# Reading a minibinder interface on Bla g 4

Bla g 4 is an allergen from the German cockroach, Blattella germanica. The site considered here spans several strands, their adjoining loops and a short stretch of helix.

The target sequence is: NEDCFRHESLVPNLDYERFRGSWIIAAGTSEALTQYKCWIDRFSYDDALVSKYTDSQGKNRTTIRGRTKFEGNKFTIDYNDKGKAFSAPYSVLATDYENYAIVEGCPAAANGHVIYVQIRFSVRRFHPKLGDKEMIQHYTLDQVNQHKKAIEEDLKHFNLKYEDLHSTCH

The starting design, a helical minibinder of 77 residues, is: SDQEKAFEELENLLEKRKYMSEKKFLKKLEKFFDKNKNIITKEKYEKPIKMLRKKFKKGPKLSDNDIEMVLDFVFEQ

This is the structural model for those sequences.
Amino acid sequence: NEDCFRHESLVPNLDYERFRGSWIIAAGTSEALTQYKCWIDRFSYDDALVSKYTDSQGKNRTTIRGRTKFEGNKFTIDYNDKGKAFSAPYSVLATDYENYAIVEGCPAAANGHVIYVQIRFSVRRFHPKLGDKEMIQHYTLDQVNQHKKAIEEDLKHFNLKYEDLHSTCH
Amino acid sequence: SDQEKAFEELENLLEKRKYMSEKKFLKKLEKFFDKNKNIITKEKYEKPIKMLRKKFKKGPKLSDNDIEMVLDFVFEQ
């Protein structure tokens, strides 16, 4: 875990209640994440997490459930899928809470270290009838473009450019 | 559709929380879920109700994020 967190957070006193809710992973530093399309994390009540992603073939959405524990700007996710437990550490490096966040972590899915950009998923913007998966990809790209300047400014602190990230939901 | 109507009804109720007592709000919320039991499972409404009751002990106001989280949880999928 100590080798995972390589960067100092721009939000060391993360507001957990403002951070809660749903986020779509848009792009990240690890090519391995591209096999998990449009990964959504819902940080819910009682430290519950519900995650959903589409497989690389674009056919199936998978739901997995876990628990989170927040401390400072860091959190861990403990998944329990079919009796097999997975645990991974994360650090929120930057966020405006309302639109985007940049997260560093070491999930097994990334084959080691990753930094990724995630976009706030708003069910009020995506009314139930508009839950089309093609709409999720379009929404994600649109939100990235709308907040591109702020995202790039924060990524610069970590010596990253958005164009160099591997897209996972656009 | 019935789902769209339920979504709008719950959203309006959550926005009106600040204009009523906790007791009145929780009663209206219970009636809402009973009315919509054919599209909202017991699991999907029990957790938000429990968290809302806990939140009200710290103050009556629901933030926009609180409203978003309830709607997201109840109507997910």
């Amino acid at each position: 875990n100590e080798d995972c967190f390589r960067h100092e957070s721009l939000v060391p006193n993360l507001d957990y209640e403002r951070f809660r809710g749903s986020w779509i992973i848009a792009a990240g530093t690890s090519e391995a994440l591209t096999q998990y399309k449009c990964w959504i994390d819902r940080f819910s009540y009682d430290d519950a997490l519900v995650s959903k992603y589409t497989d690389s073939q674009g056919k199936n959405r998978t739901t997995i459930r876990g628990r989170t524990k927040f401390e400072g700007n860091k959190f861990t996710i403990d998944y329990n899928d079919k009796g097999k437990a997975f645990s991974a550490p994360y650090s929120v490096l930057a966020t405006d809470y309302e639109n985007y966040a940049i997260v560093e972590g070491c999930p097994a899915a990334a084959n080691g270290h990753v930094i990724y950009v995630q976009i706030r998923f708003s069910v009020r913007r995506f009314h139930p009838k508009l839950g089309d998966k093609e709409m999720i990809q379009h929404y994600t790209l649109d939100q990235v473009n709308q907040h591109k300047k702020a995202i790039e400014e924060d990524l610069k602190h970590f010596n990253l450019k958005y164009e160099d990230l591997h897209s996972t939901c656009h | 559709s019935d789902q769209e109507k339920a979504f709008e009804e719950l959203e309006n109720l959550l926005e009106k929380r600040k204009y009523m007592s906790e007791k009145k709000f929780l009663k209206k919320l219970e009636k809402f879920f009973d009315k919509n039991k054919n599209i909202i499972t017991k699991e999907k409404y029990e957790k938000p109700i429990k968290m809302l009751r806990k939140k009200f002990k710290k103050g009556p106001k629901l933030s926009d994020n609180d409203i978003e989280m309830v709607l997201d949880f109840v109507f997910e999928q």

Every structure and outcome below is a model's prediction, plausible but unconfirmed by experiment. Each round edits the incumbent, the best design so far, and is judged against it.

## 1. Position 72

What happens when we reverse a charge in binder helix 4, with D to K at position 72? The variant ranks worse. Neither it nor the starting design can be placed reliably on the target, so no contact explains the difference. The start remains the incumbent.

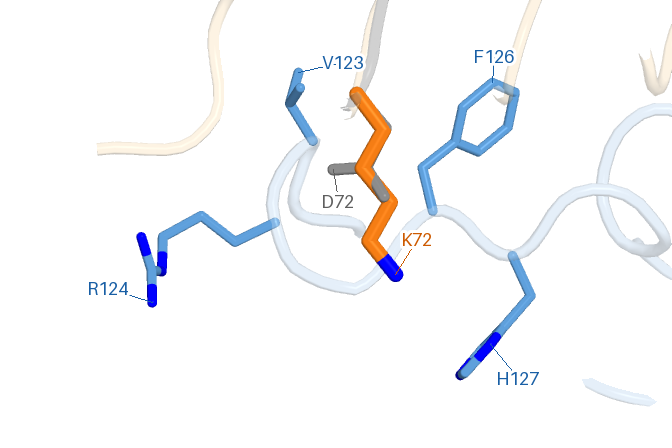
D to K at position 72 near target V123, R124, F126 and H127, with the old binder overlaid on the new pose, the old side chain gray, the new one orange and target residues blue. Each close-up shows one of several predicted models, with close polar atoms joined by dashes; the text follows the consensus of the predictions, so the two can differ.

## 2. Positions 3 and 7

What about Q to I at position 3 with F to L at position 7, both in helix 1? The pair is disfavored by the calculation. An amide and an aromatic ring become aliphatic side chains, but the binder's placement stays uncertain, leaving the cause unknown. Neither edit is kept.

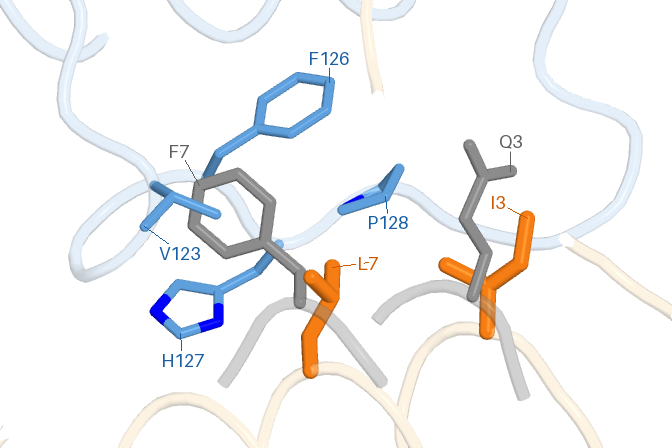
Q to I at position 3 and F to L at position 7 near target V123, F126, H127 and P128, with the old binder overlaid on the new pose.

## 3. Position 76

Does E to G at position 76, in the binder's terminal loop, matter? The ranking is essentially unchanged. The glycine, which has no side chain, only grazes target L130, and the start stays in place.

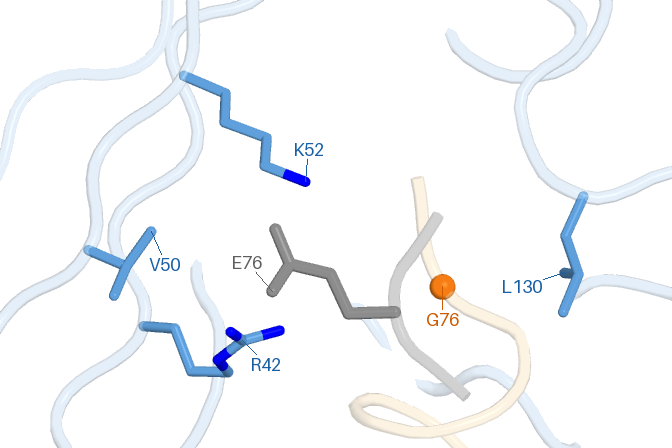
E to G at position 76, with target R42, V50, K52 and L130.

## 4. Positions 68 and 72

What if two acids in helix 4 trade lengths, E to D at position 68 and D to E at position 72? The modelled interface improves, and this becomes the incumbent.

The binder now adopts a credible pose. Its D68 hydrogen-bonds to target S122, rests against S122 and V123, and forms a salt bridge with R124. Binder E72 hydrogen-bonds to target S22 and lies against F121. Net charge is unchanged, so the gain probably reflects where the carboxylates can reach, though neither edit can be credited alone.

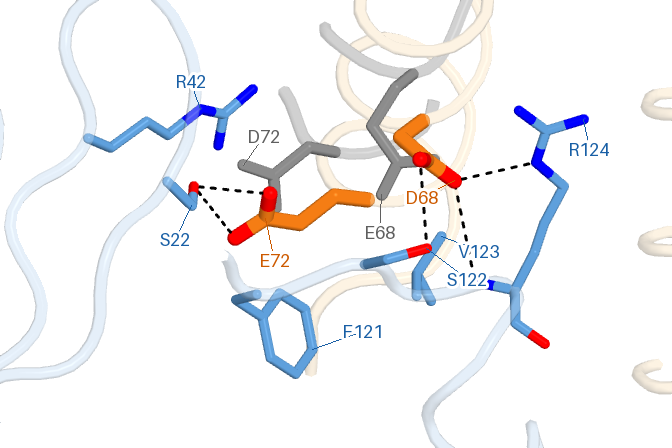
E to D at position 68 and D to E at position 72, with target S22, R42, F121, S122, V123 and R124.

## 5. Positions 51 and 68

How does the design take M to S at position 51, in helix 3, with D to L at position 68? It ranks far worse and is set aside.

Binder M51 had leaned on target Y45, while D68 held the target loop from S122 to R124. Now no dependable pose remains. Serine offers a ring little surface, and leucine cannot make aspartate's polar bonds, so either edit could be responsible.

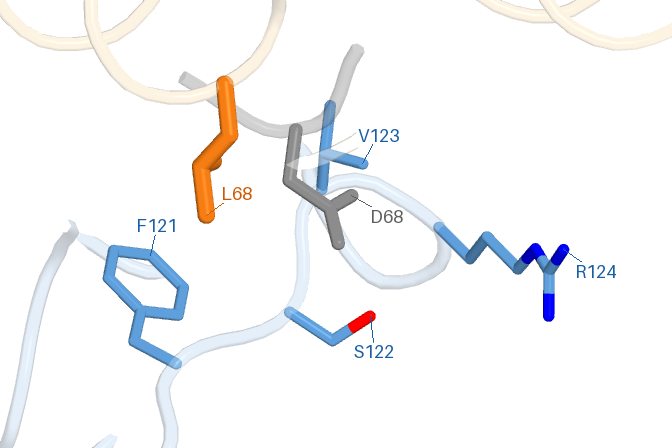
D to L at position 68, with target F121, S122, V123 and R124.

## 6. Position 73

What follows from F to N at position 73, in helix 4? The edit is computed to be strongly unfavorable, and the incumbent stands. Binder F73 only brushes target R42, yet with asparagine the model cannot settle on a pose. So slight a contact does not explain the loss.

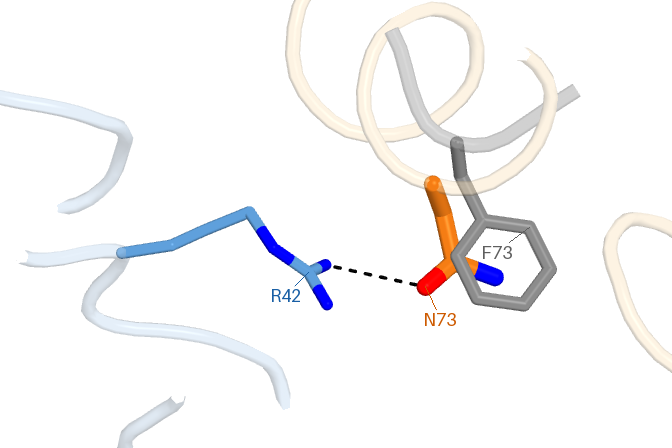
F to N at position 73, with target R42.

## 7. Position 51

How does M to F at position 51 fare? It is expected to enhance affinity and is carried forward.

Both side chains lie against target Y45, but a rigid aromatic ring may meet the tyrosine better than flexible methionine does. Elsewhere, binder K47 gains a salt bridge with target D46, binder P48 meets target Y45, and binder M69 meets target R20. These additions apparently outweigh a lost salt bridge between binder E76 and target K52.

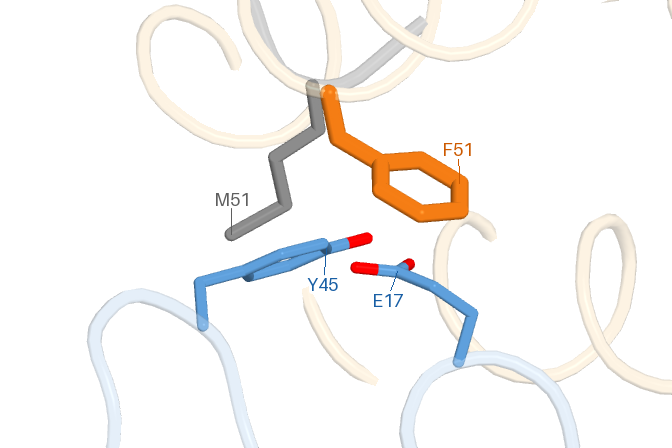
M to F at position 51 near target E17 and Y45, with the old binder overlaid on the new pose.

## 8. Position 72

What would you expect from E to Y at position 72? The modelled interface deteriorates sharply, so E72 stays.

The glutamate hydrogen-bonded to target S22 and lay against R42. Tyrosine spreads across target S22, R42, F121 and V123 but loses that bond. Binder D64 also loses its backbone hydrogen bond to target R124, and binder D68 its salt bridge to the same arginine. New salt bridges, from binder E4 to target K129 and binder E11 to target R124, do not compensate. The bulky ring probably disturbs the polar contacts along helix 4.

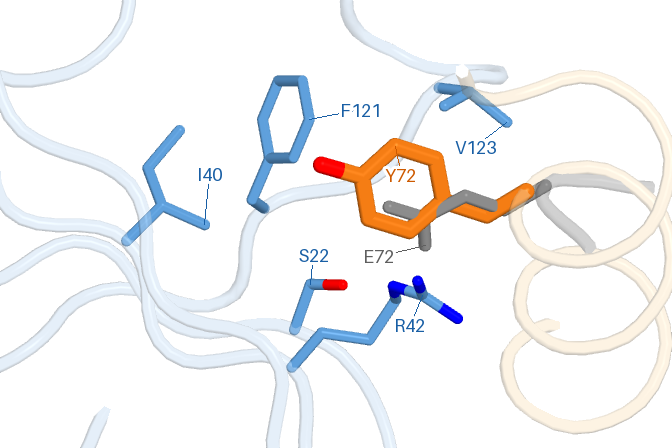
E to Y at position 72, with target S22, I40, R42, F121 and V123.

## 9. Position 67

What does I to E at position 67, also in helix 4, do? It is expected to reduce affinity and is dropped.

Isoleucine's nonpolar contact with target R124 becomes a salt bridge, but binder E15 loses its own bridge to that arginine. Binder F7 and D68 also stop packing against target V123 and S122, respectively, although binder E4 and K58 gain contacts elsewhere. Another acid may simply compete for an arginine already well supplied with partners.

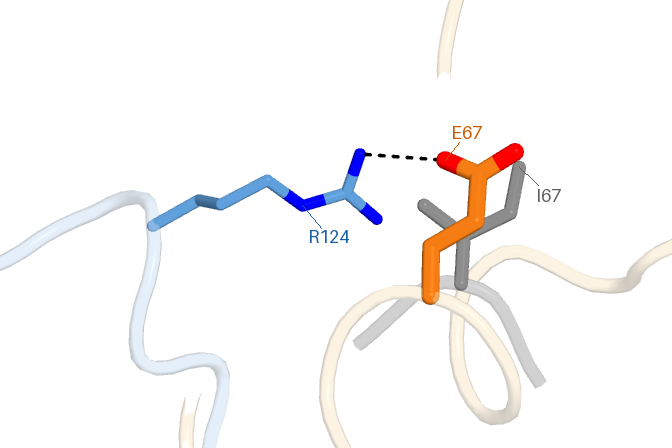
I to E at position 67, with target R124.

## 10. Position 67

And the opposite charge, I to R at position 67? The calculation is indifferent, and I67 remains.

The new arginine puts a positive charge close to target R124. Binder E11 and E15 lose contacts with that residue and binder D64 loses its backbone hydrogen bond, while D64 and D68 newly nestle against it. These shifts may roughly cancel, with the binder's nearby acids softening the repulsion.

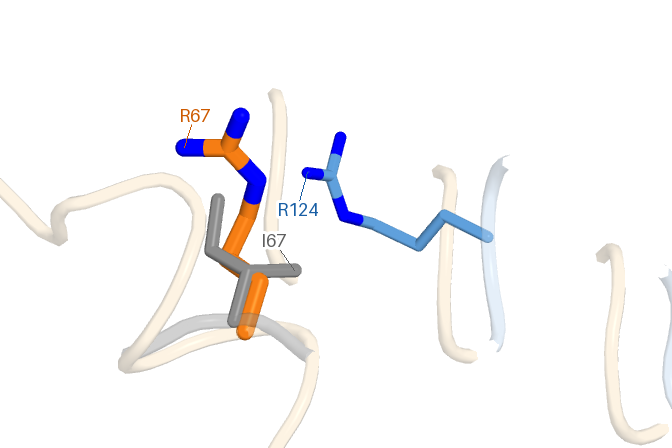
I to R at position 67, with target R124.

## 11. Positions 51 and 69

Where do F to M at position 51 and M to K at position 69 take us? The pair is heavily disfavored by the calculation and is not kept.

Binder F51 had touched target Y45, and binder M69, in helix 4, had covered target R20, G21, S44 and Y45. The variant has no reliable placement. It differs from the well-placed design of round 4 only by K69, which implicates the lysine, perhaps because its charge is costly to bury there.

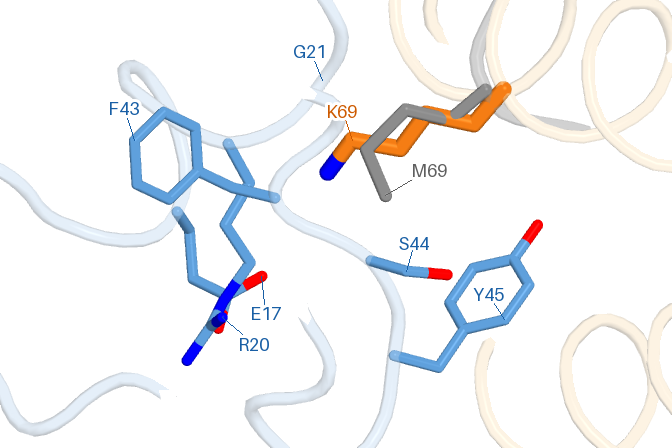
M to K at position 69, with target E17, R20, G21, F43, S44 and Y45.

## 12. Positions 47 and 64

What comes of K to W at position 47, in helix 3, with D to Y at position 64, in helix 4? The design ranks far worse, leaving the incumbent as it was.

Binder K47 had lain along target Y45 and paired with D46, while binder D64 held target R124 through a salt bridge and a backbone hydrogen bond. The pose now becomes uncertain. Neither aromatic can form a salt bridge, a likely cause, but their effects cannot be separated.

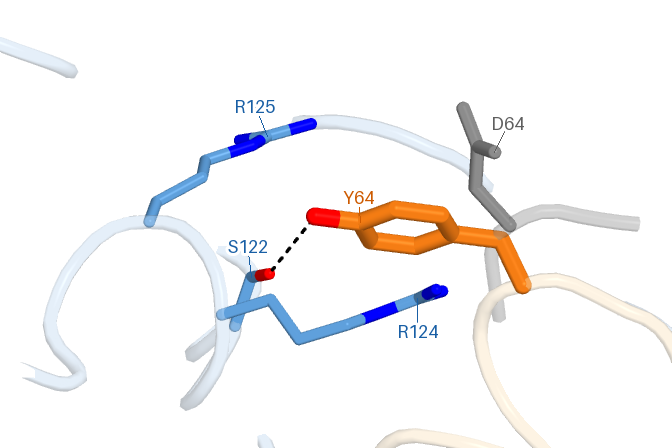
D to Y at position 64, with target S122, R124 and R125.

## 13. Positions 7 and 11

How does helix 1 respond to F to Q at position 7 and E to Q at position 11? The pair is computed to be about neutral and is not adopted.

Binder Q7 only skims target V123, where F7 had rested, while binder Q11 keeps E11's contact with target R124. Elsewhere, binder F51 meets target D46, and binder D64 settles against target R124 while nearing the like-charged target E98. Neither the ring nor the acid in helix 1 seems essential.

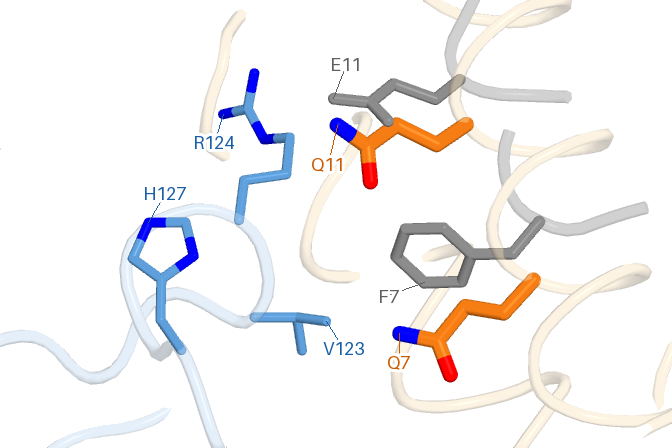
F to Q at position 7 and E to Q at position 11, with target V123, R124 and H127.

## 14. Position 73

What does F to N at position 73 do in the present incumbent? It is favored by the calculation and is kept.

Binder F73 now sits against target Y45, and N73 preserves that contact. The same edit ranked far worse in round 6, when the only sequence difference was methionine at binder position 51. Perhaps F51 steadies the region around Y45 enough to make a second phenylalanine unnecessary, though the contacts do not explain why asparagine comes out ahead.

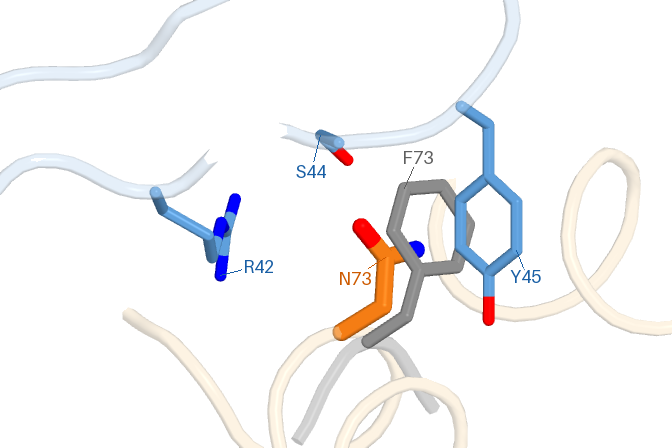
F to N at position 73, with target R42, S44 and Y45.

## What Bla g 4 asks of a binder

The best design comes from round 14 and carries M to F at position 51, E to D at position 68, D to E at position 72 and F to N at position 73. It ranks far better than the start, and its predicted interface is moderately confident.

Its sequence is: SDQEKAFEELENLLEKRKYMSEKKFLKKLEKFFDKNKNIITKEKYEKPIKFLRKKFKKGPKLSDNDIDMVLENVFEQ

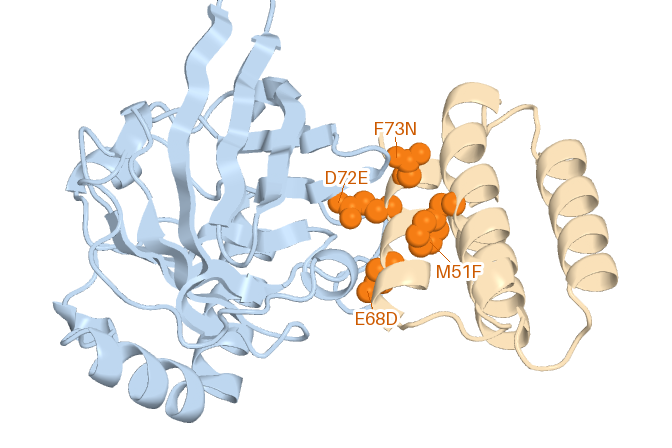
The whole final complex, with the target pale blue, the binder pale orange and side chains that differ from the start as orange spheres.

The predictions favor carefully placed acids on binder helix 4: D64 and D68 toward target R124, with D68 also bonding to target S122, and E72 reaching target S22. Around target Y45 they favor packing from binder F51, P48 and M69, with binder K47 pairing with target D46. Asparagine at binder position 73 is preferred alongside F51, but not alongside M51. Binder positions 7 and 11 appear more tolerant.

The calculations argue against tyrosine at binder position 72, an extra acid at 67 and lysine at 69. Paired edits also caution against shrinking position 51 or trading the charges at 47, 64 and 68 for hydrophobic bulk.